# Residue replacements in an antibody Fv against a sigma-70 region 4 protein

The target is an RNA polymerase sigma-70 region 4 domain-containing protein.

Target sequence: MGIKQELKDLKNLNNLIKVMESENMIEIVEDLTKRKNETIAKIYNLNDSELIEIMLLRHFDGLTWDEISSKTGFSKSKLMTLNKRAMDKLKS

Starting Fv, with heavy (HC) and light (LC) chains each numbered sequentially: VH: EVQLVQSGAEVKKPGSSVKVSCKASGGSLSDYAISWVRQAPGQGLEWMGGITLKLGIVNYAQKFQGRVTITADESTSTAYMELSSLRSEDTAVYYCARKPLFNYEKGLDSVSWGQGTLVTVSS VL: NFMLTQPHSVSESPGKTVTISCTRSSGSIGNNDVYWYQQRPGSAPTTVIYRNSERPSGVPDRFSGSIDSSSNSASLTISGLKTEDEADYYCQSSEGSFRDVVFGGGTKLTVL

Predicted starting complex, target first:
């Protein structure tokens, strides 16, 4: 599974884990949690506070770039630059 | 003003376990990382591990991996650290510290420290 | 894993200026925020600098923090030294934000 799909799935994984926990689906919960934690670990391995922060806001919290701009005070131009740097590092 | 209030001092025998609590009075844990840091008598600060409740992630320092368990209860805004298989060298003051998860606002929300919990391990 | 190296002790006279260094062994000092803590005997640490150079409310402006990429280090500078500044000072940084936290060994400041 490529990094773009892992990031796309991240927000929904957290919600799905909660649902499967309420259904007492222990093996599924363990698998989903492992996937979530592996993706979050890749984000933290960027080892750059601004990159990590915007990736979590974008992909874990599911915010739009406009919402991230409002929350962080970063311009949309800066956000696009940071996003490109993060994606380039995550793909390599 | 957010205060981190820790449980009281404990005296333990070697081989037992201790569980220290850290309650965020007037605040929450959800947008913060909670770290546990210890300080043996006359020594420096040593990071033991931390929890990021929002992300569902707990990290442990390698030295303590296998002996430390860090948990939290969102409903009570309380974090816990349990250290097992206690030895005399585990005698220390144990601190919790709360740090913002995100840096998108500068201000008063710097690192906050609990008052410390003395754990004495003696035979 | 990385280390933060601080001098074991520094001393200076009241009214003078002292600088405490904090050198990172691997990885860039600039990639993760540096924090500075003051600890007086018998007390919990308190934060004097966060995010490299910011002061919490109530911390005098004679405390300042800086980063030097060329030496891969951070510095805490205390000007106009007062006797109440006598304490242990610790730097802190991380790798991967909050995942691998490291403290410096601490510096005992004596104000003579």

None of these binders has been made or assayed; all structures and binding effects are predictions.

## Design 1: HC p.Leu55Glu/HC p.Tyr104His

This pair is predicted to be severely damaging. In the starting Fv, HC Leu55 rests against target Ile40, Tyr44, Leu56 and Phe60, while HC Tyr104 meets target Leu57, Lys71 and Thr72. The variant cannot be placed reliably on the target. Burying a carboxylate in a hydrophobic patch is a plausible cost, although the smaller histidine may contribute.

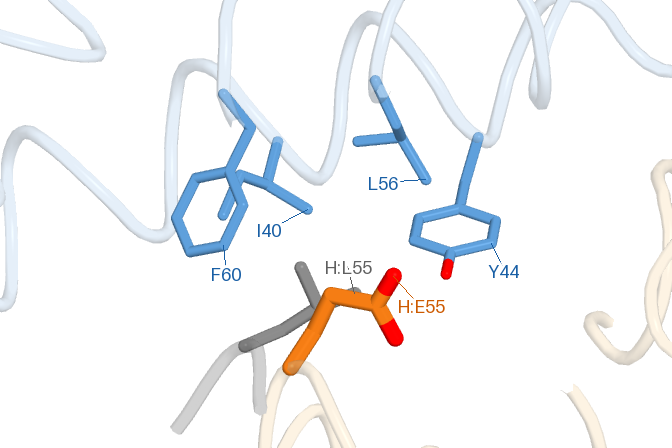
HC p.Leu55Glu, with the old side chain gray, the new one orange, and target Ile40, Tyr44, Leu56 and Phe60 blue. In every panel, a dashed line is a polar contact in that particular model; a bond that most other predictions lack is treated as absent in the text.

## Design 2: HC p.Leu55Phe/LC p.Arg99Gly

The result is a far poorer predicted binder than the starting Fv, with no dependable binding orientation. Phenylalanine keeps HC 55 hydrophobic, but its rigid ring may fit the patch less well than branched leucine. Glycine removes an LC side chain that grazes target Ala41, Tyr44 and Asn45, and may loosen its loop. Either could be responsible.

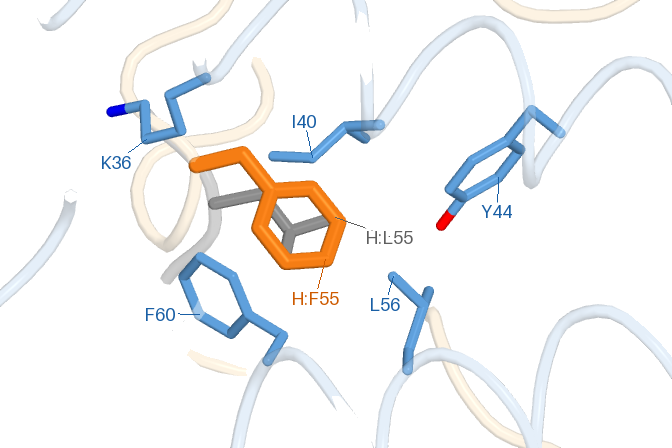
HC p.Leu55Phe beside target Lys36, Ile40, Tyr44, Leu56 and Phe60.

## Design 3: LC p.Gly96Thr/LC p.Ser97Ala

By the model, this design is much less likely to bind. Originally, the LC Gly96 backbone hydrogen-bonds to target Asn47 and LC Ser97 lies against target Tyr44; afterward, no convincing complex forms. Threonine may resist a backbone shape that glycine allows, while alanine lacks serine's hydroxyl. The starting Fv remains the running best.

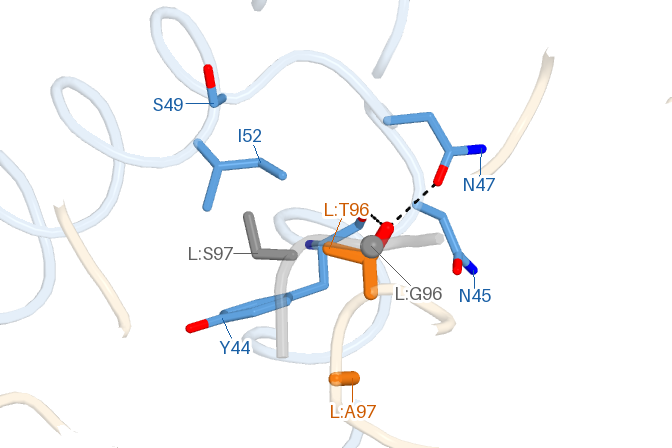
LC p.Gly96Thr/LC p.Ser97Ala near target Tyr44, Asn45, Asn47, Ser49 and Ile52.

## Design 4: HC p.Phe102Tyr/LC p.Asp33Gln

These replacements are predicted to be advantageous, and both enter the running best. HC Tyr102 keeps phenylalanine's contacts with target Glu53, Leu56 and Leu57 and adds packing and a hydrogen bond with target Asp61. Neighboring HC Asn103 also settles against target Glu53. LC 33 only brushes target Ser49 before and after. The added hydroxyl is the likelier explanation, though removing a negative charge near an acidic surface could also help.

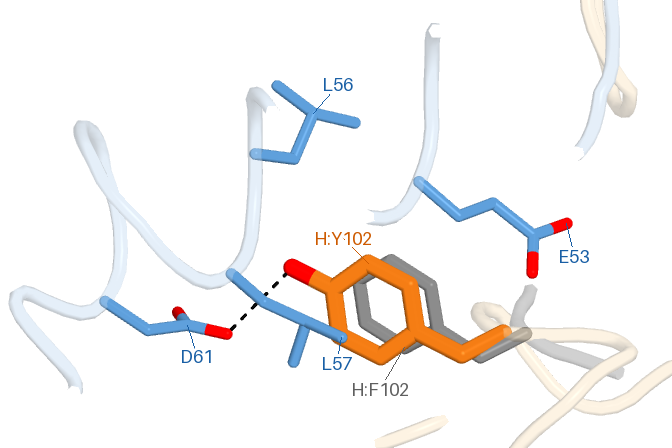
HC p.Phe102Tyr with target Glu53, Leu56, Leu57 and Asp61.

## Design 5: HC p.Gly56Pro/HC p.Tyr102Thr

Predicted binding is far poorer than for the running best, and the Fv's placement becomes uncertain. Threonine is probably too short to span target Glu53, Leu56, Leu57 and Asp61 as HC Tyr102 does. HC Gly56 only skims target Lys36 and Asn37, but proline there could distort the backbone beside HC Leu55.

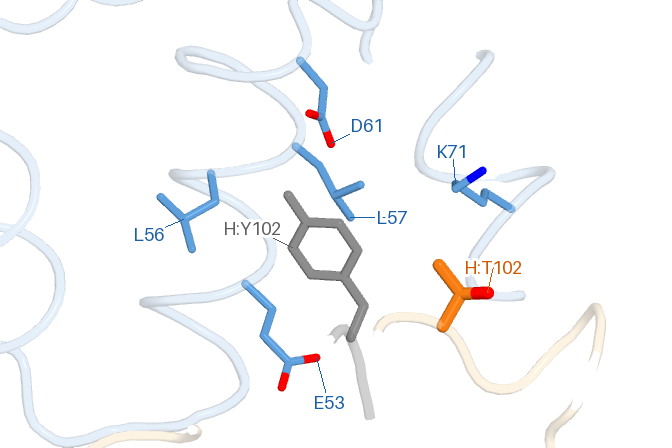
HC p.Tyr102Thr, laid onto the earlier design's pose, with target Glu53, Leu56, Leu57, Asp61 and Lys71.

## Design 6: HC p.Leu55Tyr/LC p.Gln33Asp/LC p.Arg99Gly

This combination is predicted to be damaging. HC Tyr55 occupies leucine's patch, the restored LC Asp33 hydrogen-bonds to target Ser49, and LC Phe98 reaches target Ala41. However, LC Gly99 gives up arginine's hydrogen bond to target Asn45 and most of its contact with target Tyr44. HC Tyr102 also loses packing against target Leu56 and Asp61, as does HC Asn103 against target Glu53. The larger ring at HC 55 may disturb the adjacent loop, but its effect is not isolated.

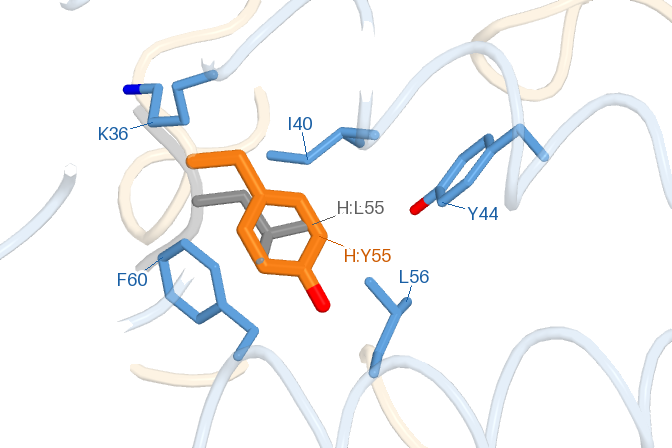
HC p.Leu55Tyr among target Lys36, Ile40, Tyr44, Leu56 and Phe60.

## Design 7: HC p.Asn103Arg/LC p.Asn32Glu/LC p.Gln33Thr

The model makes this variant less likely to bind. HC Arg103 keeps asparagine's backbone hydrogen bond to target Glu53, adds a salt bridge there, and hydrogen-bonds to target Ser49. Yet LC Glu32 loses asparagine's hydrogen bond to target Asn47, and LC Glu95 loses its packing on that residue. LC 33 remains marginal. These losses, plus a new negative charge near target Asp48, may outweigh the gains.

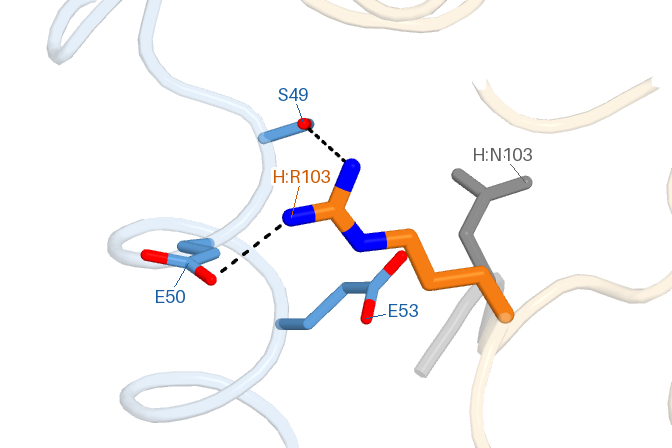
HC p.Asn103Arg facing target Ser49, Glu50 and Glu53.

## Design 8: HC p.Tyr102Lys/HC p.Asn103Arg

Together, these are predicted to be highly damaging. The Fv adopts a different pose, with both positions leaving target Glu53. HC Lys102 now touches target Met25, while HC Arg103 meets target Ile26 and forms salt bridges with target Glu27 and Glu30. Losing the aromatic ring while adding positive charge may draw the loop toward another acidic patch.

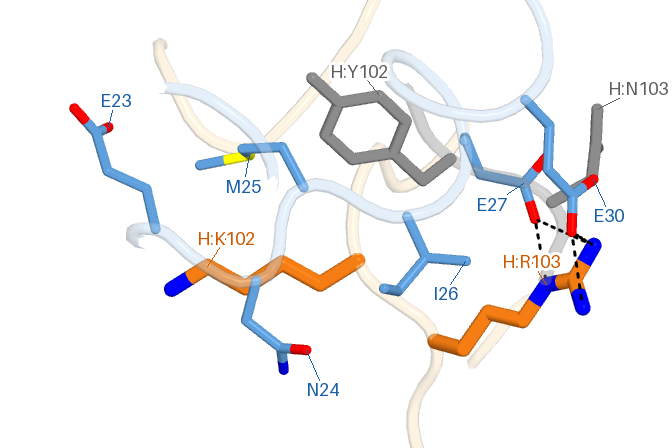
HC p.Tyr102Lys/HC p.Asn103Arg, with the old binder laid onto the new pose, near target Met25, Ile26, Glu27 and Glu30.

## Design 9: HC p.Tyr102Phe/LC p.Asn31Asp

A much poorer predicted binder results, with no trustworthy pose. Phenylalanine lacks the hydroxyl that HC Tyr102 offers target Asp61. It is compatible with the starting complex, however, so suspicion also falls on LC Asp31. This puts a negative charge where LC Asn31 makes backbone hydrogen bonds with target Ser49, which is flanked by acidic Asp48 and Glu50.

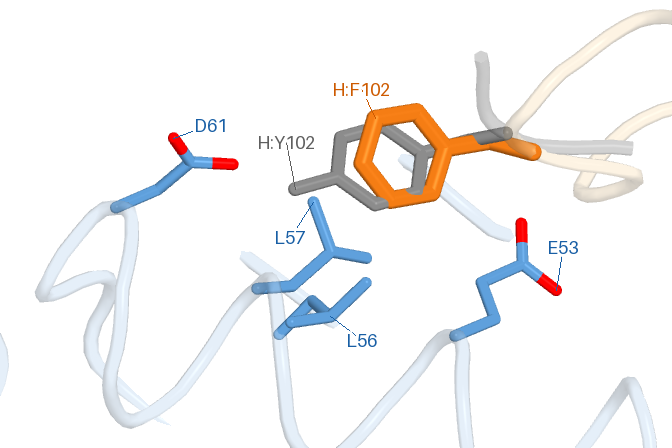
HC p.Tyr102Phe against target Glu53, Leu56, Leu57 and Asp61.

## Design 10: HC p.Asn103Leu/LC p.Arg99Gln

This design is a better predicted binder and becomes the running best. HC Leu103 retains the backbone hydrogen bond to target Glu53 but loses asparagine's side-chain contacts there. LC Gln99 stays against target Tyr44 without arginine's hydrogen bond to target Asn45. The contacts do not explain the gain, but they suggest that these side-chain bonds are dispensable.

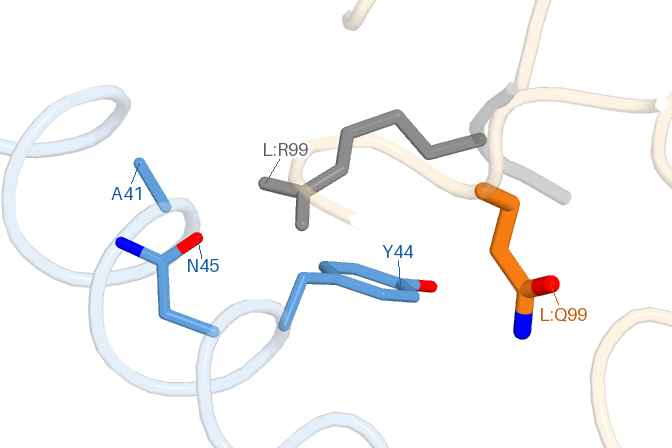
LC p.Arg99Gln beside target Ala41, Tyr44 and Asn45.

## Design 11: HC p.Thr52Ile/LC p.Ser28Gly/LC p.Phe98Gly

The predicted effect is damaging. HC Ile52 gains a faint contact with target Tyr44, LC Gly98 loses one, and LC 28 stays clear of the target. Meanwhile, HC Leu55 loses its packing against target Ile40. Peripheral replacements may thus act indirectly, through loop shape or flexibility.

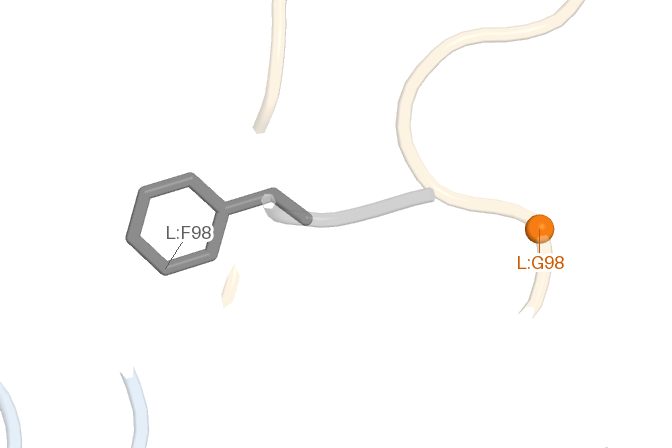
LC p.Phe98Gly, with the old binder laid onto the new pose and no target residue close enough to draw.

## Design 12: HC p.Tyr104Met/LC p.Gly96Trp

Binding is less likely, by the model. In the running best, HC Tyr104 hydrogen-bonds to target Ser49 and nestles among target Ser49, Glu50, Glu53, Thr72 and Phe74. Methionine preserves all but the Ser49 interactions. LC Trp96 presses against target Tyr44 and Ser49, whereas glycine makes little contact, but LC Asn32 loses its hydrogen bond to target Asn47. Added bulk apparently cannot make up for the lost polar contacts.

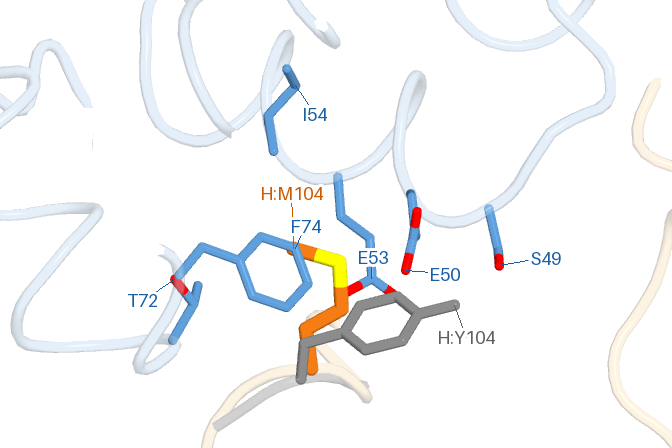
HC p.Tyr104Met among target Ser49, Glu50, Glu53, Thr72 and Phe74.

## Design 13: HC p.Leu103Pro/LC p.Gln99Leu

The pair is predicted to be tolerated, with essentially no change, and is not carried forward. HC Pro103, lacking an amide hydrogen, loses the backbone bond to target Glu53. LC Leu99 leaves target Tyr44, and HC Tyr104 leaves target Thr72. New backbone hydrogen bonds, from HC Glu105 to target Glu53 and between HC Lys106 and target Lys71, may compensate.

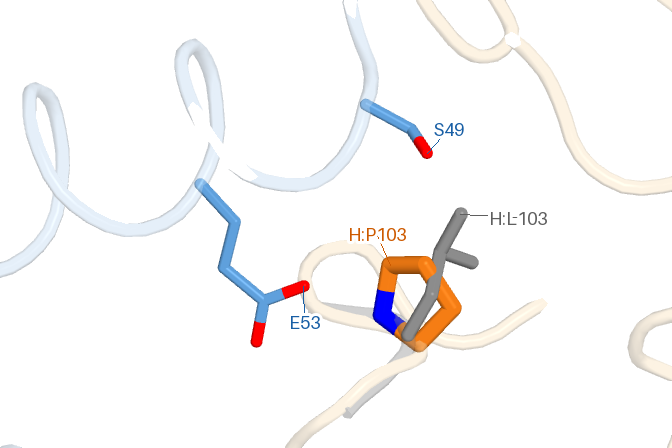
HC p.Leu103Pro near target Ser49 and Glu53.

## Design 14: HC p.Leu53Pro/LC p.Val34Asp/LC p.Ser53Asp

This set is predicted to be advantageous, and all three join the running best. None of these positions contacts the target consistently, before or after. Elsewhere, the HC Gly56 backbone gains a hydrogen bond to target Lys36, while LC Asn32 settles against target Asn47 and bonds to the backbone of target Asp48. The replacements may reposition neighboring loop residues, though none can be credited alone.

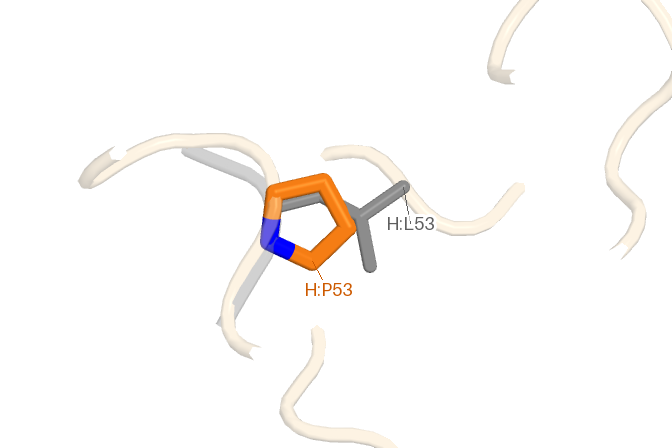
HC p.Leu53Pro, with no target residue near enough to show.

## Design 15: HC p.Lys54Leu/HC p.Gly56Glu

By the model, this variant is far less likely to bind. HC Leu54 trades lysine's salt bridge with target Asp61 for contact with target Phe60. HC Glu56 loses glycine's backbone bond to target Lys36 and approaches the like-charged target Glu21. HC Leu55 also loses contact with target Leu56, and LC Asn32 its bond to target Asp48. Lost attraction and added repulsion probably both contribute.

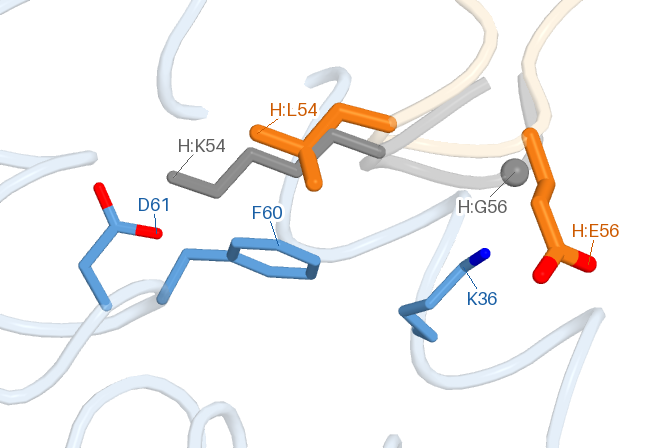
HC p.Lys54Leu/HC p.Gly56Glu with target Lys36, Phe60 and Asp61.

## The accumulated replacements

Design 14 is the best overall and a far better predicted binder than the starting Fv, with a confidently modeled interface. It carries HC p.Leu53Pro/HC p.Phe102Tyr/HC p.Asn103Leu and LC p.Asp33Gln/LC p.Val34Asp/LC p.Ser53Asp/LC p.Arg99Gln.

Final sequence: VH: EVQLVQSGAEVKKPGSSVKVSCKASGGSLSDYAISWVRQAPGQGLEWMGGITPKLGIVNYAQKFQGRVTITADESTSTAYMELSSLRSEDTAVYYCARKPLYLYEKGLDSVSWGQGTLVTVSS VL: NFMLTQPHSVSESPGKTVTISCTRSSGSIGNNQDYWYQQRPGSAPTTVIYRNDERPSGVPDRFSGSIDSSSNSASLTISGLKTEDEADYYCQSSEGSFQDVVFGGGTKLTVL

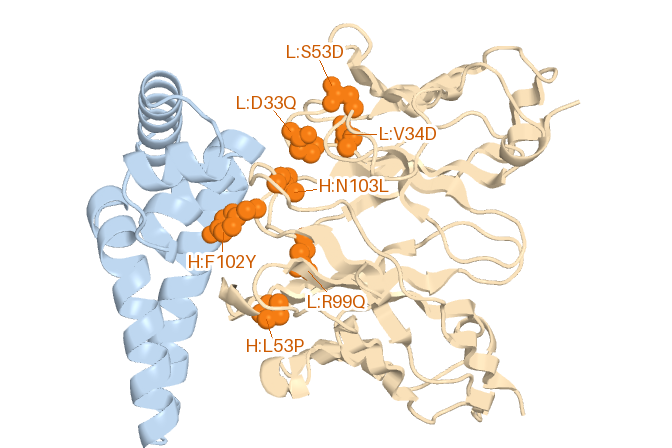
The final complex, with the target pale blue, the binder pale orange, and side chains that differ from the start as orange spheres.

## What the predictions favor

The predictions favor a hydrophobic center with polar contacts around it. Leucine suits HC 55, against target Ile40, Tyr44, Leu56 and Phe60, with HC Ile57 alongside. Lysine at HC 54 pairs with target Asp61, and glycine at HC 56 offers its backbone to target Lys36. Tyrosines at HC 102 and 104 combine ring packing with hydrogen bonds to target Asp61 and Ser49, respectively. Along target Asn47 to Ser49, the model prefers neutral asparagines at LC 31 and 32 and glycine at LC 96. HC 103 and LC 99 accept more variety.

Poorer predicted binders carry charged or aromatic residues at HC 55, nonaromatic ones at HC 102, arginine at HC 103, acids at HC 56, LC 31 or LC 32, or glycine at LC 98 or 99. Because every design combines replacements, these are choices to avoid provisionally, and any new contact should be weighed against what the rest of the interface loses.